Biochemist: The target is a DUF4242 domain-containing protein from Bradyrhizobium, possibly a single domain of it: MPKKNCLIVHAAGRQLDLLRGEASRIARANKVDWWIDRADVGTLFCFEDANAADAFARTCDNFGVRCQDG

The starting antibody Fv, numbered sequentially along each chain, is: VH: EVQLVESGGGLVKPGGSLRLSCAASGYSISDYRTHWVRQAPGKGLEWIGYINANIGSIHYNEKFKTRFTISVDKAKNSAYLQMNSLRAEDTAVYYCTRKDDDTGAFAYWGQGTLVTVSS VL: DIQMTQSPSSLSASVGDRVTITCRASEDIEGFLAWYQQKPGKVPKLLIYDASNLHTGVPSRFSGTGSGTDYTLTISSLQPEDVATYFCQQYISRTLTFGQGTKLEIK

The two are predicted to dock like this:
């Protein structure tokens, strides 16, 4: 089953660094935790709640970065 | 002014239980996760877990998950650490701590409360 | 869990010396690293966050550098009041971990 409130992010280098910064900003704004977890492909970004995960998914779309439910 | 005050420490026999309190003031406990960290005498810092009082989410260090329970009483603006099946190695000063908005690191610490587990 | 290993475990240095303490993470923590100072009998105090940013009120003789798995705390000119144990801590993972500490003394 996919992990709750996690997104597999297909990014590297500078894009990944920017997305880590955005994850931190989104989590702070939503008063929730966020963390990195392992994925077979890409990087798993996880959030304490769905609102933060949804906001992060939108950020990925705005950056043109492929992400999918983890 | 942000303050955290721990209480409830003391002497307890092995196998016993103890509940620690963390009273927060200067902010709502629902706005920030409350973390518990301990330090055995002369030793390093060990993270226990946190509670997010806003959404009811709790995350533990796996080492403590079966014996320790974190809870909150929003009306008292307080968090709690229930410790069961205590062992000598649980002897430590227990801190509650909170992250700072700007840093994401532990900027606010209580004074700590000493738990001694001894026959 | 991400293991944090500090080196050295203890050191002794003279006032005015440049002091370097290292912290190695078992996996990439992407600069999500804090340094704490704990003076004898006191509670921990945040020194540096995000690997290199000084927390408010921290003297400029303290600095942090590093990336990936390797991080360094430097005191450019050791002062007597810097006697303490120093801890690194990662906060990229949901489960937070600290280094074992480095005890700094004045000889």
């Amino acid at each position: 089953m996919p992990k709750k409130n996690c997104l597999i992010v297909h990014a590297a280098g500078r894009q990944l660094d920017l997305l880590r910064g955005e994850a931190s900003r989104i989590a702070r704004a939503n008063k929730v935790d966020w963390w990195i977890d392992r994925a077979d492909v890409g990087t798993l970004f996880c959030f304490e709640d769905a609102n933060a995960a949804d906001a992060f998914a939108r950020t990925c779309d705005n950056f043109g970065v492929r992400c999918q439910d983890g | 002014e942000v303050q955290l005050v721990e209480s409830g420490g003391g002497l307890v026999k092995p196998g016993g239980s103890l509940r620690l309190s963390c009273a927060a003031s200067g902010y709502s406990i629902s706005d920030y996760r409350t973390h518990w960290v301990r330090q055995a005498p002369g030793k390093g810092l060990e993270w226990i877990g946190y509670i997010n009082a806003n959404i009811g989410s709790i995350h533990y260090n796996e080492k403590f998950k079966t014996r320790f329970t974190i809870s909150v009483d929003k009306a008292k603006n307080s968090a709690y650490l229930q410790m069961n099946s205590l062992r000598a190695e649980d002897t430590a000063v227990y801190y509650c701590t909170r992250k700072d908005d700007d840093t994401g690191a532990f900027a606010y610490w209580g004074q700590g409360t000493l738990v001694t587990v001894s026959s | 869990d991400i293991q944090m290993t500090q080196s050295p475990s203890s050191l002794s240095a003279s006032v005015g010396d440049r002091v370097t303490i290292t912290c190695r993470a078992s996996e990439d923590i992407e600069g999500f690293l804090a340094w704490y100072q704990q003076k004898p009998g006191k509670v921990p105090k945040l020194l540096i966050y995000d690997a290199s940013n000084l927390h408010t009120g921290v003297p400029s003789r303290f600095s942090g550098t590093g990336s990936g798995t390797d991080y360094t705390l430097t005191i450019s000119s050791l002062q007597p009041e810097d006697v303490a144990t120093y801890f690194c801590q990662q906060y990229i993972s949901r489960t937070l971990t600290f280094g074992q500490g480095t005890k700094l003394e004045i000889k």

Structural biologist: Every structure and binding outcome here is computed, and none is measured.

Biochemist: Does heavy R33Q make this antibody a weaker binder?

Structural biologist: Yes, it is predicted to be much weaker. In CDR-H1, the arginine hydrogen-bonds to the backbone of target V32 and rests against target D33. Glutamine is shorter and uncharged, and the variant has no reliable pose. The starting design remains the template.

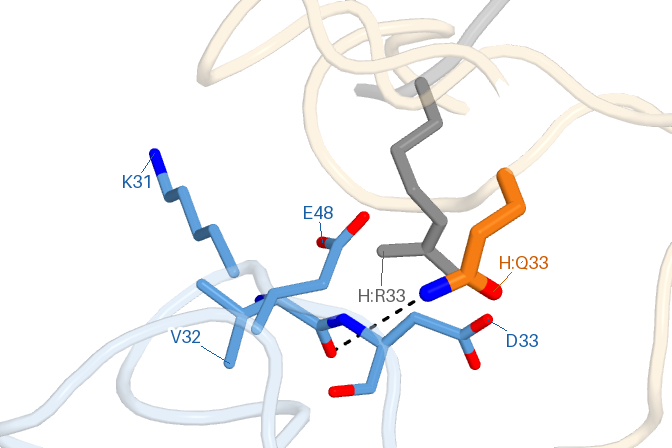
Heavy R33Q near target K31, V32, D33 and E48, with the old side chain gray, the new one orange and target residues blue. In every panel, a dashed line is a polar contact in that particular model; the text follows the consensus of the predictions, so the two can differ.

Biochemist: Does heavy D31E improve binding?

Structural biologist: No, it's roughly neutral in the prediction, so the template stays. The aspartate forms a salt bridge with target K31, which the longer glutamate only grazes. Light I92's backbone hydrogen bond to target I36 and light R94's salt bridge to target E48 also go, so none of these seems indispensable.

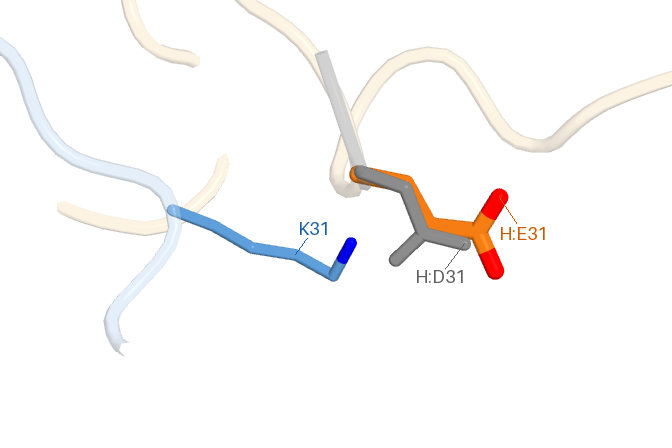
Heavy D31E beside target K31.

Biochemist: Is binding enhanced in the heavy N52R variant?

Structural biologist: No, predicted binding is greatly diminished. This CDR-H2 asparagine hydrogen-bonds to both the target K31 backbone and the target E48 side chain. Arginine might seem a good partner for that glutamate, but it is probably too long for the space, and no dependable pose emerges.

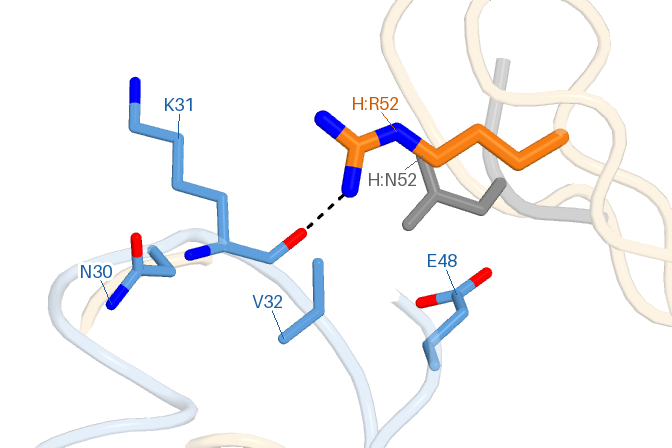
Heavy N52R near target N30, K31, V32 and E48.

Biochemist: Is the variant with heavy D101N and light R94K a poorer binder than the template?

Structural biologist: Yes, far poorer by prediction, with no settled pose. Heavy D101, in CDR-H3, only brushes target R28, while light R94, in CDR-L3, lies against target W35 and pairs with E48. One swap removes a negative charge, and the other trades a flat guanidinium group for an amine. Either could be responsible.

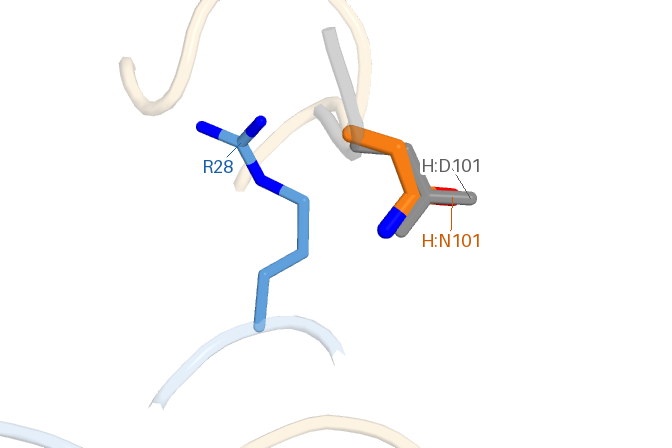
Heavy D101N near target R28, with the variant laid onto the earlier design's pose.

Biochemist: Characterise the outcome of light F32Y with light R94G.

Structural biologist: Severely impaired binding is predicted, and the antibody cannot be placed reliably. Light F32, in CDR-L1, nestles against target R20 and W34. Tyrosine adds a hydroxyl there, while glycine removes the whole side chain that meets target W35 and E48. Their effects can't be separated.

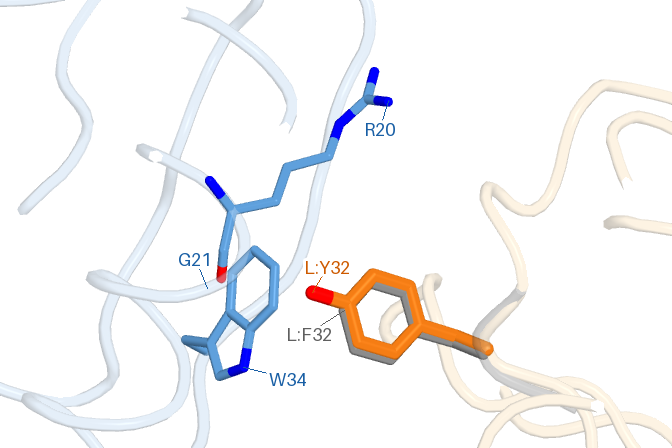
Light F32Y near target R20, G21 and W34, overlaid on the earlier design's pose.

Biochemist: Do heavy Y32H and light E30Q make it a weaker binder?

Structural biologist: No, a stronger one in the model, and this becomes the template. Light Q30 still lies against target R20, with a hydrogen bond replacing the salt bridge, so a negative charge appears unnecessary there. Neither residue at heavy 32 touches the target steadily, and the contacts don't explain the gain.

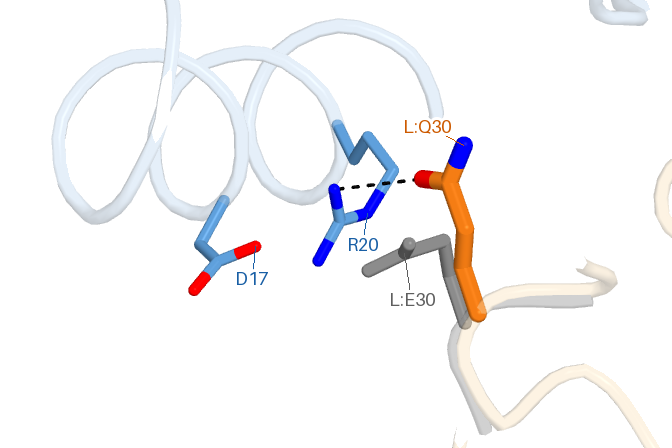
Light E30Q near target D17 and R20.

Biochemist: Do heavy Y50F and heavy I55D improve binding?

Structural biologist: No, they make predicted binding much worse and leave the pose uncertain. Heavy Y50, in CDR-H2, hydrogen-bonds to target D33 and E48, which phenylalanine cannot do. Heavy I55 sits against that same E48, so aspartate would bring like charges together. Both could hurt.

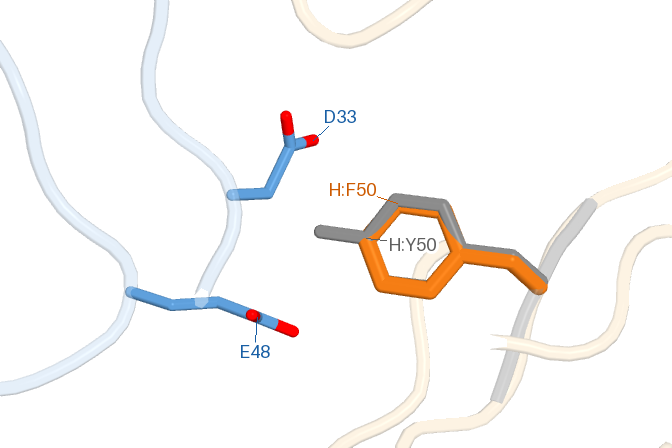
Heavy Y50F near target D33 and E48, overlaid on the earlier design's pose.

Biochemist: Is binding enhanced by light F32H with light R94N?

Structural biologist: No, it is expected to fall sharply, and no convincing pose is found. Histidine offers target R20 and W34 a smaller, more polar ring. Asparagine has neither arginine's reach along target W35 nor its charge for E48. The cost could come from either swap.

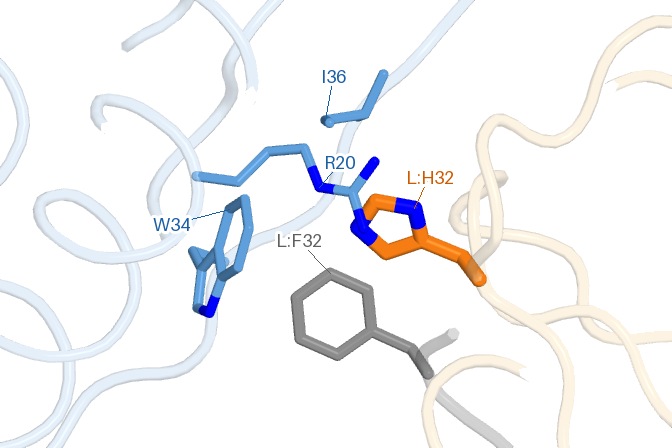
Light F32H near target R20, W34 and I36.

Biochemist: Is the variant with heavy Y50L and light I92V a poorer binder than the template?

Structural biologist: Yes, a much poorer one as modelled, with no trustworthy pose. Leucine cannot hydrogen-bond to target D33 or E48. Light I92 meets target I36 through a backbone hydrogen bond and packing. Valine could keep the bond with less packing, so I suspect the leucine more, though neither swap is isolated.

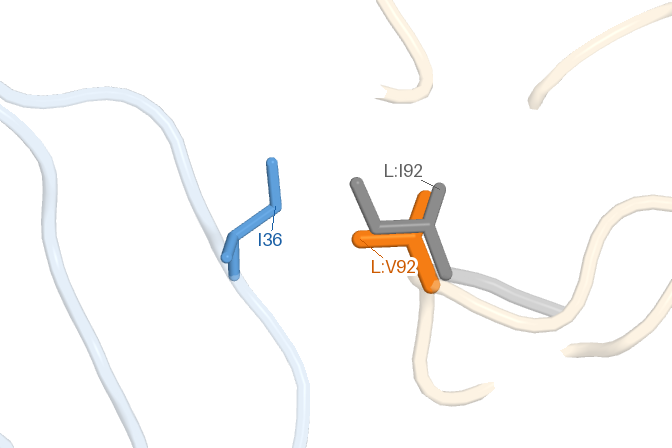
Light I92V beside target I36.

Biochemist: Characterise the outcome of heavy Y50K with light S93A.

Structural biologist: Predicted binding is about unchanged, so the template stays. Lysine replaces tyrosine's hydrogen bonds with salt bridges to target D33 and E48, suggesting that a suitable polar group matters more than the ring. Light 93 only skims the target either way. Heavy R33 gains packing on target V32, while heavy S57's packing and light R94's salt bridge with target E48 disappear.

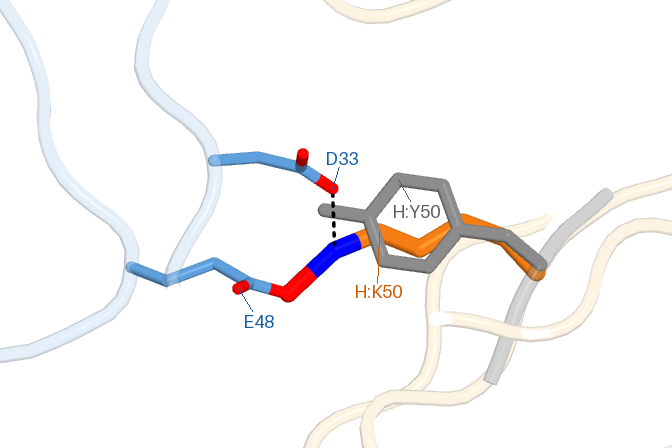
Heavy Y50K near target D33 and E48.

Biochemist: Do light F32W and light R94H make it a weaker binder?

Structural biologist: Yes, far weaker in the prediction, with no clear pose. Tryptophan may crowd target R20 and W34, and histidine, short and mostly neutral, is an unlikely partner for target E48. These positions again change together, so I can't say which is less tolerant.

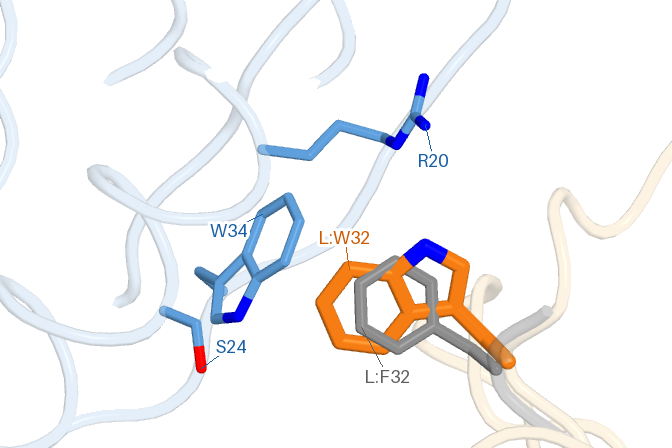
Light F32W near target R20, S24 and W34, overlaid on the earlier design's pose.

Biochemist: Does heavy N54Y improve binding?

Structural biologist: Yes, the model favors it, and it joins the template. This CDR-H2 asparagine hardly reaches target N30 and K31, whereas tyrosine packs against K31. An aromatic ring suits lysine's long hydrocarbon stem, which plausibly outweighs the packing lost between heavy S57 and target E48.

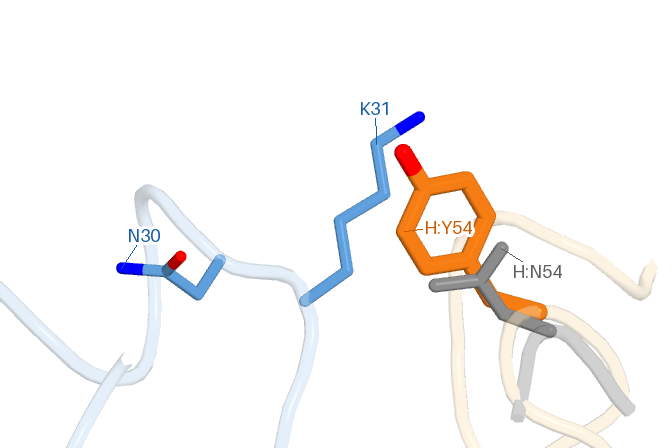
Heavy N54Y near target N30 and K31.

Biochemist: Is binding enhanced in the heavy D101Y variant?

Structural biologist: No, computed binding is strongly diminished. In the current template, heavy D101 has a backbone hydrogen bond with target R28. Tyrosine packs against R28 but loses that bond. Added bulk or the missing negative charge beside the arginine may be the cause.

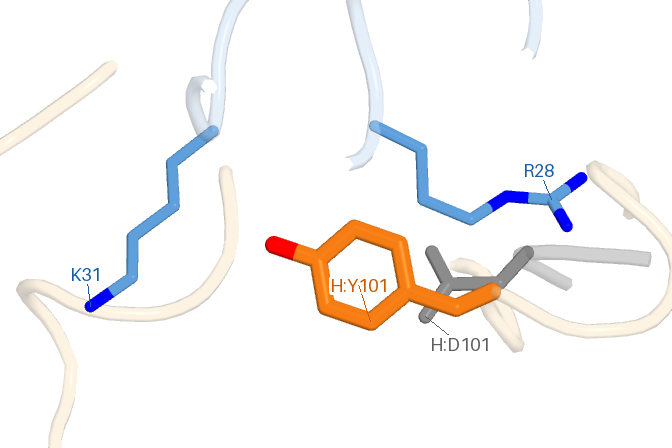
Heavy D101Y near target R28 and K31.

Biochemist: Is the variant with heavy R33Y and heavy S57R a poorer binder than the template?

Structural biologist: Yes, it is predicted to be far poorer. Heavy Y33 gives up arginine's bond to the target V32 backbone and salt bridge to D33, instead hydrogen-bonding to target D33 and the W34 backbone. Heavy R57 replaces serine's hydrogen bond to target E48 with a salt bridge. But the pose shifts: heavy Y50 loses target E48, and heavy D31 switches from target K31 to R28. The new contacts seem not to repay that disruption.

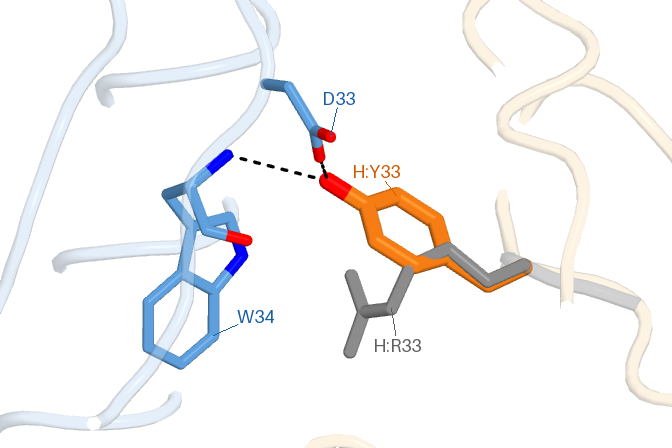
Heavy R33Y near target D33 and W34, with the old binder laid onto the new pose.

Biochemist: Characterise the outcome of light Q30M with light Y91R.

Structural biologist: Improved binding is predicted, and both swaps enter the template. Light Q30 hydrogen-bonds to target R20. Methionine has a backbone hydrogen bond with R20 and also reaches the hydrophobic target residues L16 and I36. Light 91 has no steady contact before or after, so the new packing is the likelier explanation, though an indirect effect of the arginine remains possible.

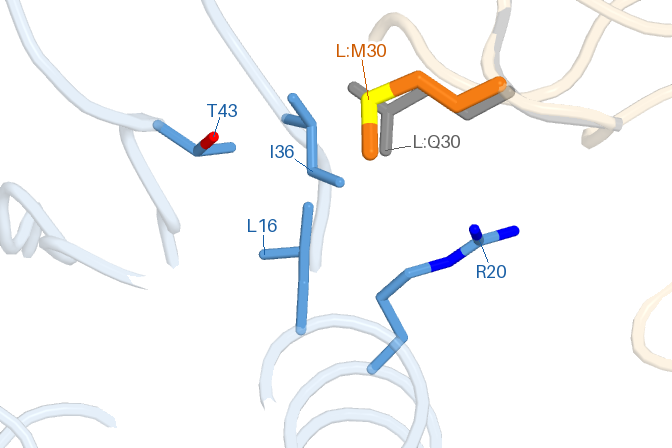
Light Q30M near target L16, R20, I36 and T43.

Biochemist: Does heavy Y50D make it a weaker binder?

Structural biologist: Yes, drastically weaker by prediction, with no reliable placement. It puts a carboxylate where tyrosine hydrogen-bonds to target D33 and E48. Repulsion is a reasonable inference, especially as the variant with lysine here holds up.

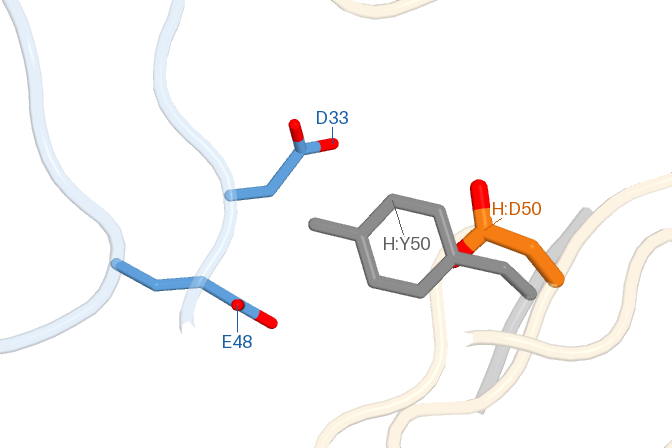
Heavy Y50D near target D33 and E48.

Biochemist: Do heavy S30N and heavy R33I improve binding?

Structural biologist: No, they are roughly neutral as modelled, and neither is kept. Heavy 30 only grazes target K31 either way. Isoleucine still packs against target D33 but gives up arginine's hydrogen bond and salt bridge. Heavy N52's packing on target E48 and heavy D102's salt bridge to target R28 also go. So arginine is not essential in this setting, and the contacts don't explain why this variant fares so much better than the glutamine one.

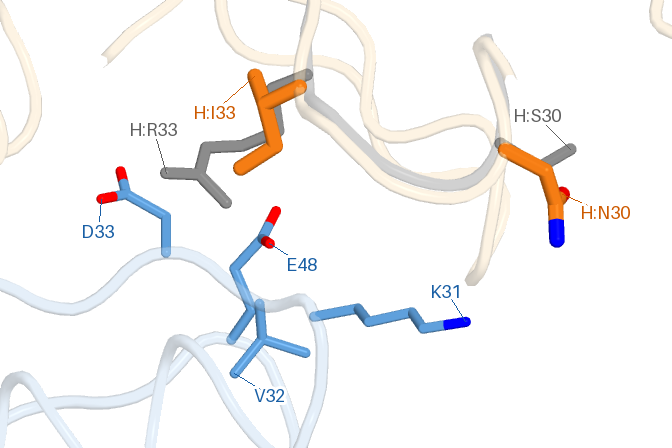
Heavy R33I and heavy S30N near target K31, V32, D33 and E48.

Biochemist: Which design is best overall?

Structural biologist: The template carrying heavy Y32H, heavy N54Y, light E30M (by way of glutamine) and light Y91R. It has a confidently modelled interface and is predicted to bind far better than the start: VH: EVQLVESGGGLVKPGGSLRLSCAASGYSISDHRTHWVRQAPGKGLEWIGYINAYIGSIHYNEKFKTRFTISVDKAKNSAYLQMNSLRAEDTAVYYCTRKDDDTGAFAYWGQGTLVTVSS VL: DIQMTQSPSSLSASVGDRVTITCRASEDIMGFLAWYQQKPGKVPKLLIYDASNLHTGVPSRFSGTGSGTDYTLTISSLQPEDVATYFCQQRISRTLTFGQGTKLEIK

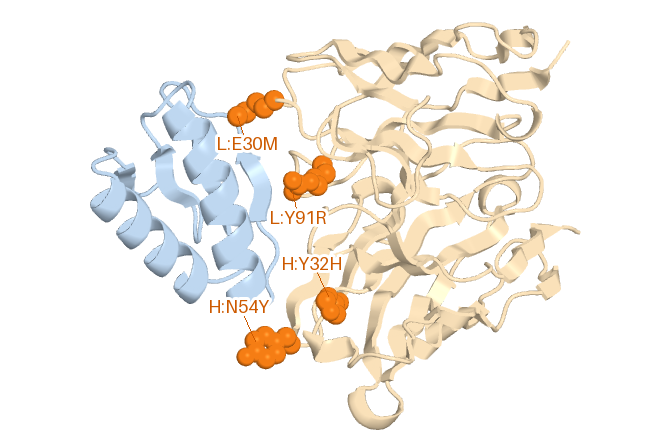
The whole final complex, with the target pale blue, the binder pale orange and side chains that differ from the start as orange spheres.

Biochemist: What does this target want from a binder?

Structural biologist: Around target D33 and E48, the predictions favor hydrogen-bond donors or positive charge: tyrosine, or perhaps lysine, at heavy 50, a compact asparagine at heavy 52 and serine at heavy 57. Arginine serves at heavy 33, although a variant with isoleucine holds level. Beside target K31 they favor an aromatic ring at heavy 54, and beside target R28, aspartate at heavy 101.

On the light chain, they favor packing against target L16, R20, W34, W35 and I36, supplied by light M30, F32, I92 and R94. Those assignments are less certain, because each position changes only alongside another.

The predictions argue against an acidic or purely hydrophobic residue at heavy 50, arginine at heavy 52, glutamine at heavy 33, tyrosine at heavy 101, and replacing light F32 and R94 together. Extra salt bridges guarantee nothing here, and the best-supported predicted gain comes from adding packing at a position that previously hardly reaches the target.